Q: A tryptophan, with its broad aromatic ring, sits in a loop at the binding site of an HD domain-containing protein from an uncultured bacterium. That protein is the target, and the starting design is a 63-residue helical minibinder.

Target: MSNIVNQATEFAKAEYAKHDPMHRWDHVEQVMDMALYLEDFYRDETDPEVLRLAVIFHDIWYENYDEHADRSVDVAIDFLKIKSYPEEKIALVTRAMLDHSWPHRRRDWDSRTMEWKIIYDSDKFHLALSPSWYDKYFSQLYLPETKIKVQEKRNEILC

Starting design: MTAKEILEEMQKVIDEGGDPETYNLLRGQLDLVIEDMEPDSEERRRAKEDHNAFIRSEIAARQ

A model of the two together, with the target as the first chain:
Amino acid sequence: MSNIVNQATEFAKAEYAKHDPMHRWDHVEQVMDMALYLEDFYRDETDPEVLRLAVIFHDIWYENYDEHADRSVDVAIDFLKIKSYPEEKIALVTRAMLDHSWPHRRRDWDSRTMEWKIIYDSDKFHLALSPSWYDKYFSQLYLPETKIKVQEKRNEILC
Amino acid sequence: MTAKEILEEMQKVIDEGGDPETYNLLRGQLDLVIEDMEPDSEERRRAKEDHNAFIRSEIAARQ
Repeated sequence: MSNIVNQATEFAKAEYAKHDPMHRWDHVEQVMDMALYLEDFYRDETDPEVLRLAVIFHDIWYENYDEHADRSVDVAIDFLKIKSYPEEKIALVTRAMLDHSWPHRRRDWDSRTMEWKIIYDSDKFHLALSPSWYDKYFSQLYLPETKIKVQEKRNEILC
Repeated sequence: MTAKEILEEMQKVIDEGGDPETYNLLRGQLDLVIEDMEPDSEERRRAKEDHNAFIRSEIAARQ
């Protein structure tokens, strides 16, 4: 995996540390773990670098509910341009980061990339494990592999 | 849980030196509760304002 992902990781760790005493980088790590698991099933449809960069940056700015997706994209663009990352790949990263909020998610879901779907499912995975939210979020997951993994984890918990 | 109840639980986690995993789960639940509200509703507007005020207070506390 490329130097740009390592550089983005170090930058993002510092930025997340500024914004959340409850360690939002831990959340990024949880999302990354699940995203890499899902990537294995969709290698022909994903750019590994785009996926990793999008996960790293997806919540990096979170001071306002409505603006956080757009502001996080701005942070990603600024960082990647400073590093002379190719413009066409920057566009793919920003597309993978698109606002996952309802109703924006529902409006454009057919045009979403595989990276976007992987990140959405990875972000919601732990919520789908919750007894209070299982019925709602299980049906909203995009990928069958995420649904299978949720069911496996819930079976382990219930045993 | 309502958005207000979730924010109160998030504050409790912080006040008690609680588990970051629990806090992040509550944050995710709050986003989903707001996400499920009608777009343009007064309820959603208030919930978003309360969420934003809570987050700004968290950021300010770190400075």

How well do they fit together?

A: The starting design has no well-defined position on the target. All structures and outcomes here are computed rather than measured, so real binding may differ.

Q: The first candidate changes the binder's second helix with G28R+I34L. What happens?

A: With no settled pose, neither Gly28 nor Ile34 has known partners. The candidate is a poorer predicted binder and still has no clear placement, so contacts cannot explain the decline. The starting design stays.

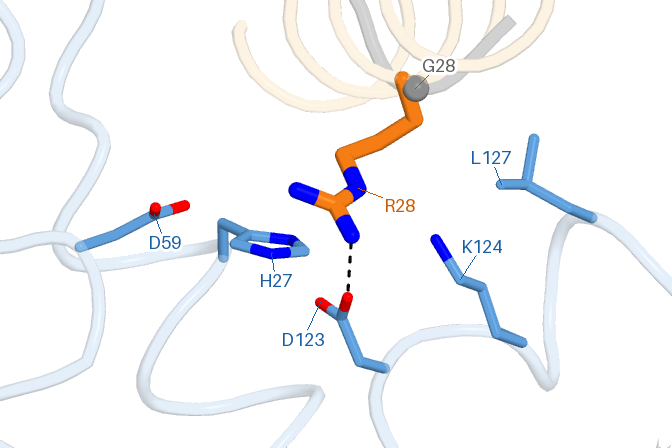
G28R near the target's Asp123, Lys124 and Leu127, with the old side chain gray, the new one orange and target residues blue. The close-ups each come from a single predicted structure, whose polar contacts are dashed; the text follows the consensus of the predictions, so the two can differ.

Q: What about L32Q+N52S, in the second and third helices?

A: Leu32 and Asn52 likewise have no defined contacts. Predicted binding is about the same, the pose remains uncertain, and the pair is dropped.

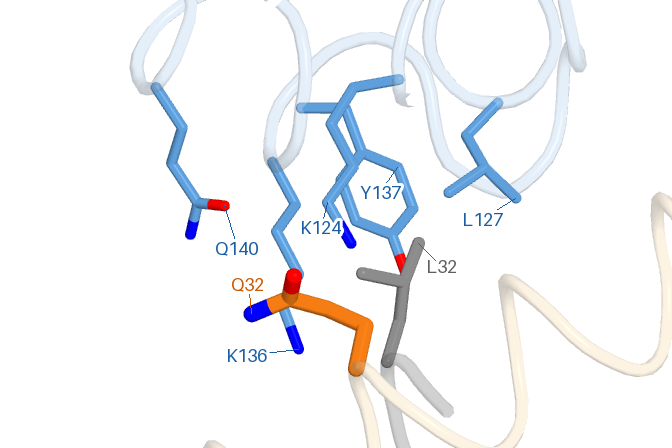
L32Q with the target's Leu127, Lys136 and Tyr137.

Q: And M10Y+N52S, where Met10 in the first helix has no established partner either?

A: This is a better predicted binder and becomes the best design so far. It has a defined pose, with Tyr10 against the target's Met22, while Ser52 touches the target's Asn64 and hydrogen-bonds to the backbone of Tyr65. An aromatic ring suits methionine's flexible, nonpolar side chain. Since N52S did not help alongside L32Q, the tyrosine may matter, but neither substitution is tested alone.

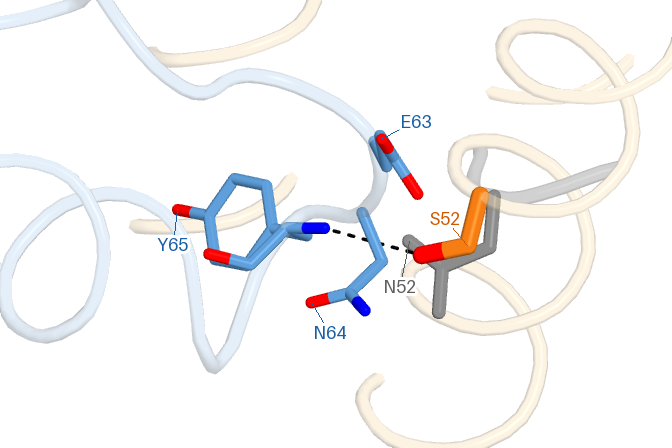
N52S with the target's Glu63, Asn64 and Tyr65.

Q: The binder's Leu32 now rests against the target's Leu127 and Tyr137. How does L32H fare?

A: It makes no real difference to predicted binding and is not kept. His32 meets the target's Trp133, Lys136 and Tyr137, hydrogen-bonding to the tyrosine. Meanwhile the binder's Glu35 loses salt bridges to the target's Arg105 and Lys124, and the binder's Pro39 leaves the target's Trp102. Gains and losses may cancel.

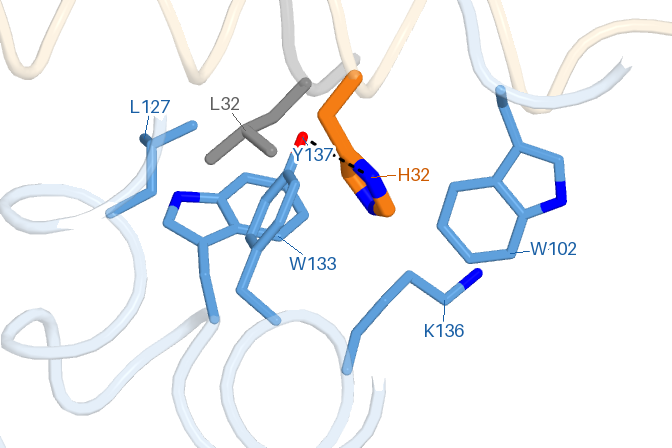
L32H with the target's Trp133, Lys136 and Tyr137.

Q: Ile6, in the binder's first helix, makes no lasting contact with the target. What does I6L do?

A: It gives a better predicted binder and is carried forward. Leu6 makes no lasting contact either, though the binder's Glu35 trades its salt bridge with the target's Lys124 for a hydrogen bond to the backbone of Trp102. The contacts offer no clear explanation. Leucine generally suits a helix better than isoleucine, so the benefit may lie within the binder.

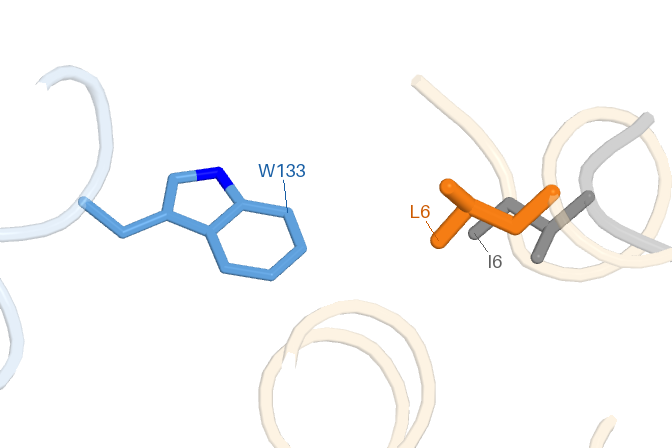
I6L with the target's Trp133.

Q: In the third helix, Ile55 lies against the target's Asp20, Tyr62 and Glu63, and Ile59 against its His19 and Glu63. What comes of I55R+I59Y?

A: A far poorer predicted binder, which is discarded. No reliable pose remains. Nearby acidic residues might seem to invite arginine, but this patch may need compact nonpolar side chains. Either substitution could be responsible.

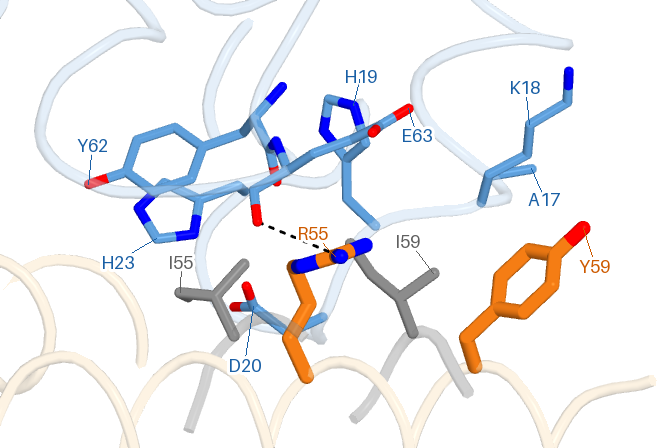
I55R and I59Y with the target's His19, Asp20, Tyr62 and Glu63.

Q: What about I14L+S52L?

A: The binder's Ile14 touches the target's Pro21, and Ser52 makes its contacts with the target's Asn64 and the Tyr65 backbone. The candidate is a poorer predicted binder and is set aside. Its placement becomes uncertain. Leucine cannot supply serine's side-chain hydrogen bond, which may account for this, although the altered shape at position 14 could also contribute.

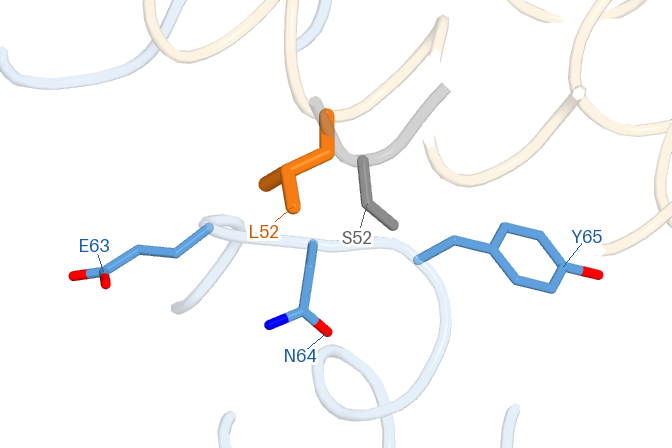
S52L with the target's Glu63, Asn64 and Tyr65.

Q: The binder's Gln29 leans on that loop tryptophan, the target's Trp133. How does Q29M compare?

A: Predicted binding is essentially unchanged, so glutamine stays. Met29 leans on the same ring, while the binder's Glu35 loses its hydrogen bond to the target's Trp102. Both side chains are long and flexible, and either seems able to make this contact.

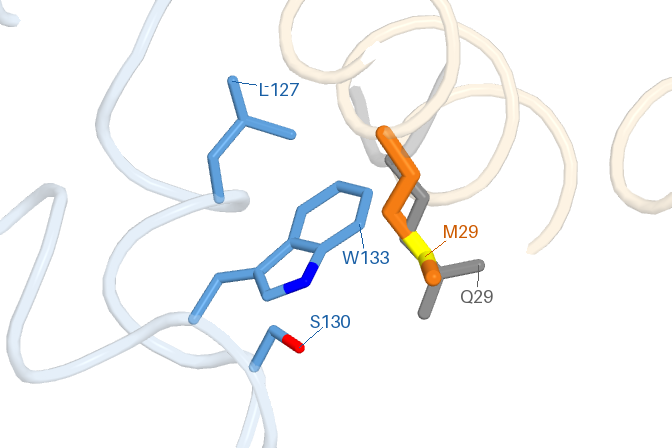
Q29M with the target's Leu127, Ser130 and Trp133.

Q: And Q29I+S52G, replacing the binder's contacts with Trp133 and with Asn64 and Tyr65?

A: That is a far poorer predicted binder, and it is not adopted. The design no longer settles on the target. Glycine removes the hydroxyl and tends to loosen a helix, while branched isoleucine may fit the tryptophan less well. Their effects cannot be separated.

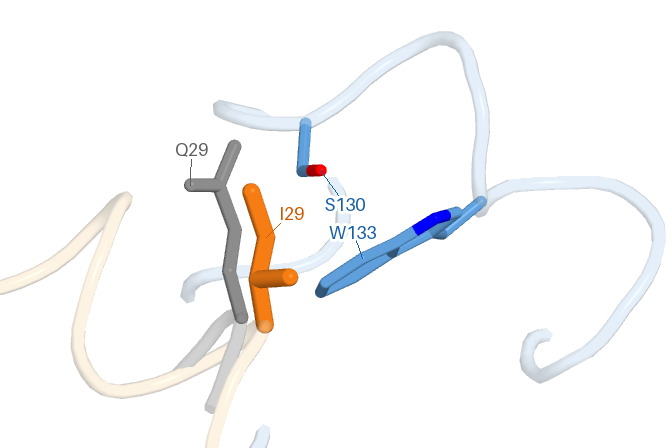
Q29I, laid onto the earlier design's pose, with the target's Ser130 and Trp133.

Q: In the best design so far, Leu32 touches the target's Leu127, Trp133 and Tyr137. What does L32M change?

A: The candidate is a comparable predicted binder, and leucine is retained. Met32 touches the same residues, as might be expected from a similarly sized nonpolar side chain.

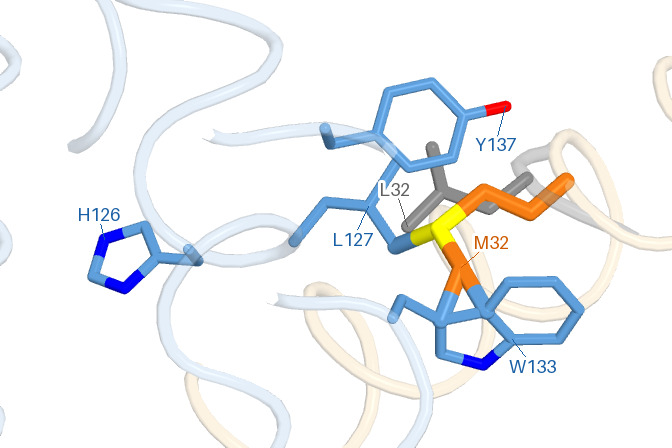
L32M with the target's Leu127, Trp133 and Tyr137.

Q: What happens with I55R+R56H?

A: Ile55 sits on the target's Asp20, Tyr62 and Glu63, and the binder's Arg56 hydrogen-bonds to the Glu63 backbone. The result is a far poorer predicted binder, also rejected, with no dependable pose. Arginine at 55 is common to this candidate and I55R+I59Y, making it a suspect, but losing the Arg56 bond may hurt too.

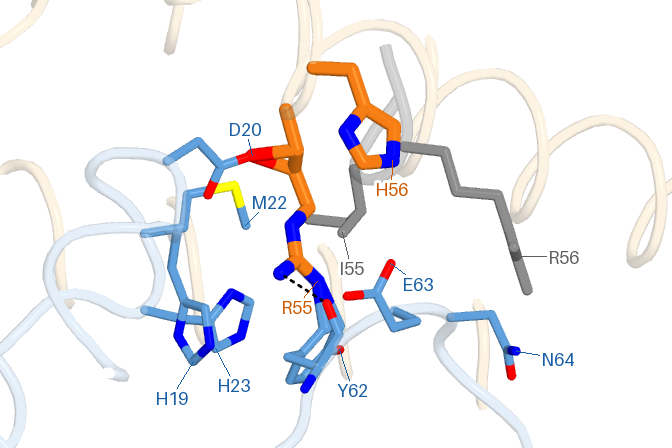
I55R and R56H with the target's Asp20, Tyr62 and Glu63.

Q: How about L32W+I55V, changing the leucine by the target's Trp133 and the isoleucine by its Tyr62?

A: Predicted binding stays level, and neither substitution is kept. Val55 preserves the isoleucine's contacts. Trp32 touches the target's Tyr137 and Gln140 but gives up Leu127 and Trp133. The binder's Glu35 and Pro39 also lose contact with the target's Trp102 and Pro103, respectively. The large ring seems to be accommodated without adding anything overall.

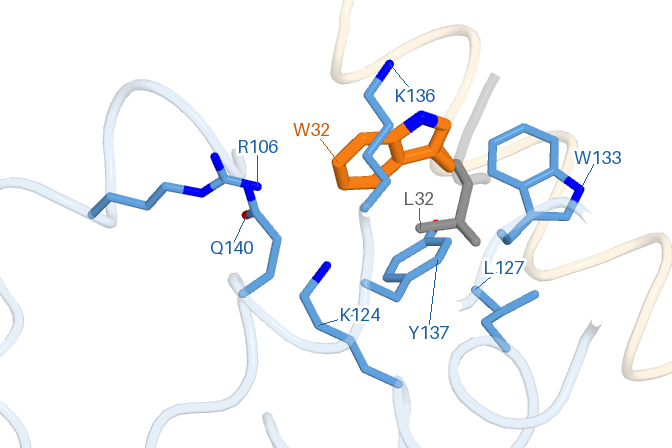
L32W with the target's Leu127, Trp133, Tyr137 and Gln140.

Q: And I55V alone, at that same patch around Tyr62?

A: It is neither a better nor a poorer predicted binder, so Ile55 remains. Valine still reaches the target's Asp20, Tyr62 and Glu63, suggesting that a slightly smaller branched side chain is enough.

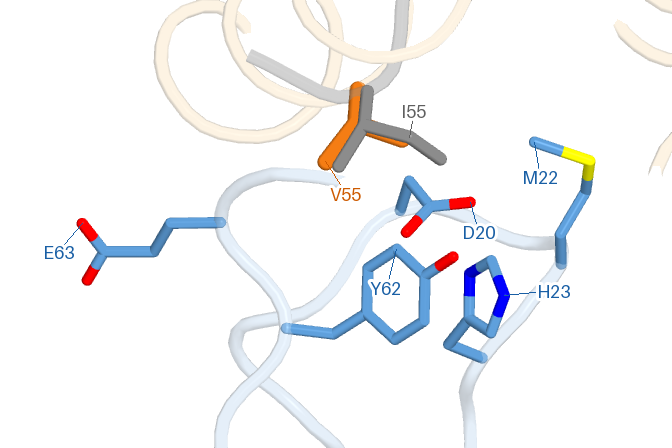
I55V with the target's Asp20, Tyr62 and Glu63.

Q: Asn24, in the binder's second helix, hydrogen-bonds to the target's His27 and Gln30. Arg44, in the third, rests on the target's Trp102 and bonds to its backbone. What does N24F+R44M do?

A: It yields a better predicted binder, the new best design so far. Phe24 nestles against the target's Gln30, Phe125 and His126, while Met44 has no consistent partner. The binder's Pro20 gains a backbone hydrogen bond to the target's Gln30, and Leu32 reaches the target's His126. The binder's Glu35 regains the target's Lys124 but leaves Trp102 and Arg105, and Pro39 leaves the target's Pro103. Aromatic packing plausibly outweighs the lost polar bonds, though the credit belongs to the pair.

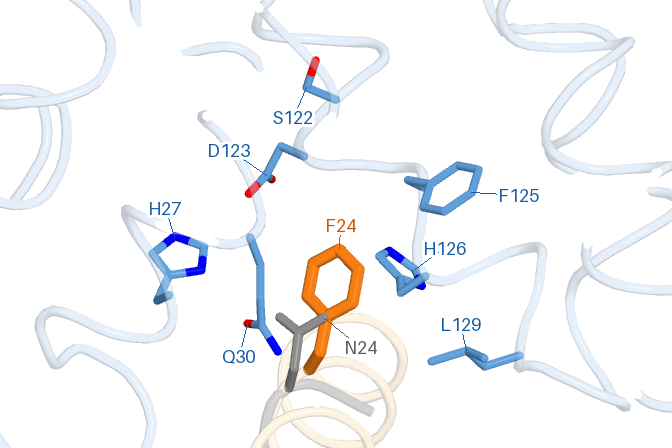
N24F with the target's His27, Gln30, Phe125 and His126.

Q: The binder's His51 lies against the target's Tyr62 and Tyr65. What is the effect of H51L?

A: This candidate is a better predicted binder, and the substitution is kept. Leu51 touches only Tyr65, but the binder's Tyr10 now reaches the target's Pro21 and hydrogen-bonds to Asp20 and the Met22 backbone. The binder's Phe54 and Glu58 lose contact with the target's Met22 and Pro21, respectively. Leucine may allow a small shift that seats Tyr10 better on this loop.

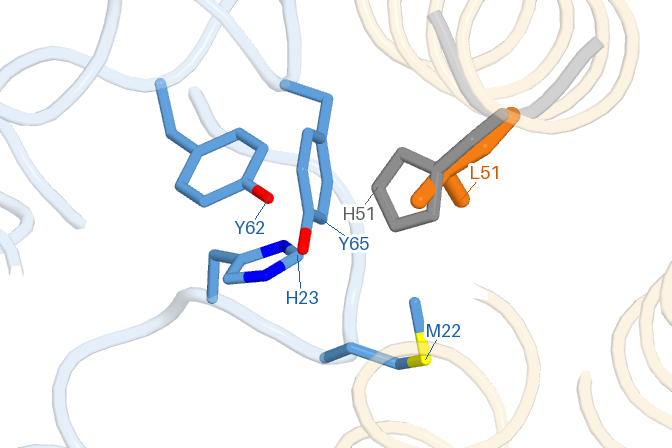
H51L with the target's Met22, Tyr62 and Tyr65.

Q: What about L25M+G28R?

A: The binder's Leu25 contacts the target's Leu129 and Ser130, while Gly28 just grazes the target's His126. The pair makes a far poorer predicted binder and is dropped. The pose is no longer clear. Arginine may be too bulky where the second helix approaches the target, although methionine's part is unknown.

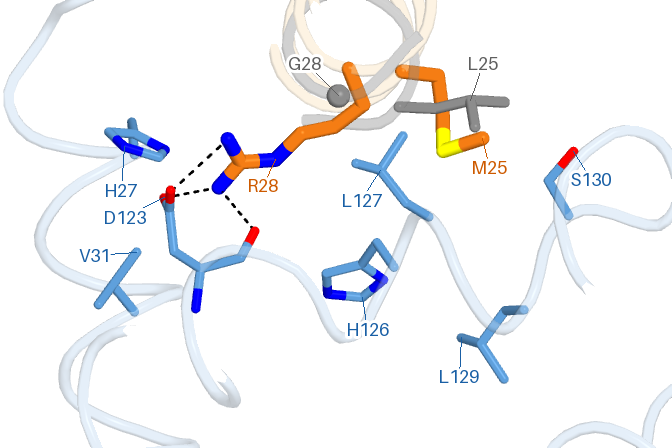
G28R and L25M with the target's His126, Leu127, Leu129 and Ser130.

Q: And G28V alone, at that faint contact with His126?

A: It too is a far poorer predicted binder, so glycine stays. Val28 and Leu32 both touch the target's Leu127, but the binder's Phe24 loses the target's Phe125, and the binder's Glu21 loses its salt bridge to the target's Lys153. The binder's Asp31 also moves away from the target's like-charged Asp123, without rescuing the result. Even a modest side chain here appears to push the helix out of place.

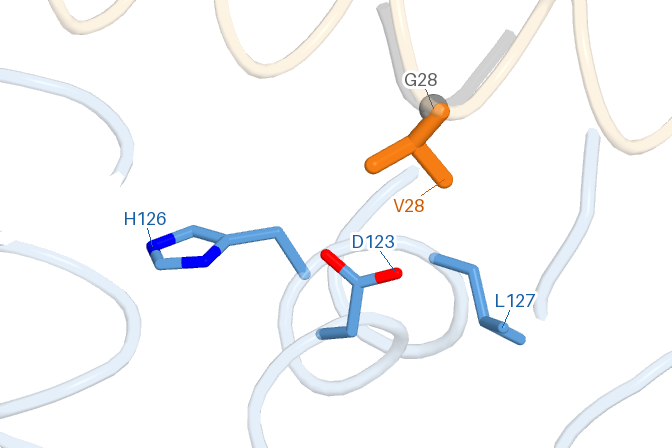
G28V with the target's Asp123, His126 and Leu127.

Q: With Gly28 beside the target's His126 and Asp31 close to the target's negative Asp123, how does G28E+D31K do?

A: It is a far poorer predicted binder and is not taken up. No convincing pose survives. Lysine could in principle relieve the charge repulsion, but it arrives with added bulk at position 28, the likelier problem given G28V. The worth of D31K alone remains open.

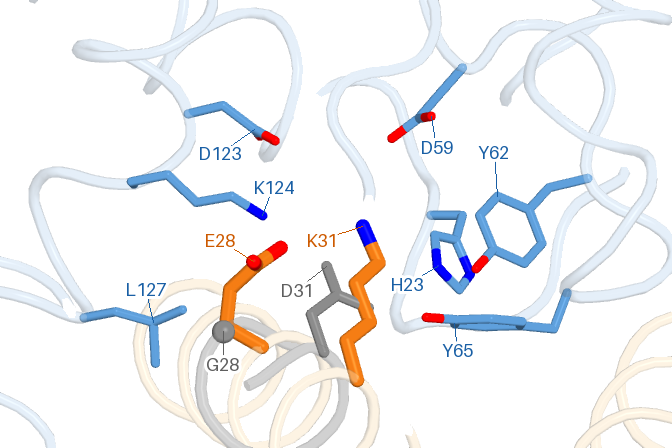
D31K and G28E with the target's Asp59, Asp123, Lys124 and Leu127.

Q: Which design is best overall?

A: The one carrying I6L+M10Y+N24F+R44M+H51L+N52S. It is a far better predicted binder than the start, with a confidently modelled interface.

Final design: MTAKELLEEYQKVIDEGGDPETYFLLRGQLDLVIEDMEPDSEEMRRAKEDLSAFIRSEIAARQ

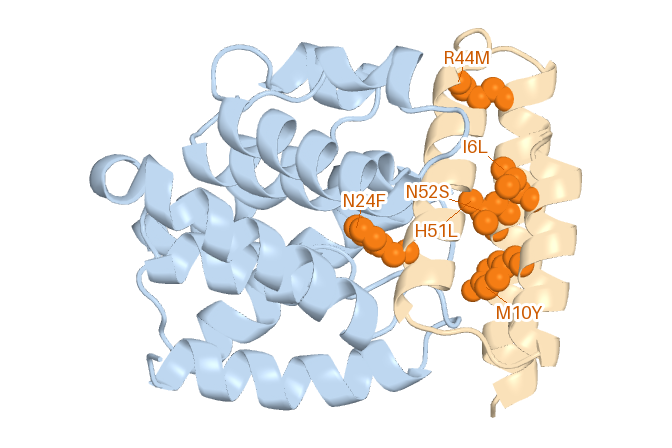
The final complex, with the target pale blue, the binder pale orange and side chains that differ from the start as orange spheres.

Q: What does this target want from a binder?

A: The predictions favor aromatic side chains at two binder positions: tyrosine at 10, on the target's loop from Asp20 to Met22, and phenylalanine at 24, among its His27, Gln30, Phe125 and His126. Both arrive in paired substitutions, so their individual contributions are inferred. On the third helix, the predictions favor leucine at 51 against the target's Tyr65, serine at 52 bonding to that residue's backbone, and isoleucine or valine at 55. Leucine at 6 helps without a steady contact.

Around the target's Trp133 there is more freedom: binder position 29 accepts glutamine or methionine, and 32 accepts leucine, methionine, histidine or tryptophan. Modelled salt bridges link the binder's Arg27 to the target's Asp59 and Asp123, Glu21 to Lys153, Glu35 to Lys124, Asp36 to Lys136 and Lys48 to Asp66, though none is tested directly.

The clearest thing to avoid is added bulk at binder position 28, where glycine fares best of the residues tried. Arginine at 55 and replacements for Ser52 also look unfavorable in the predictions, although that evidence comes only from paired substitutions.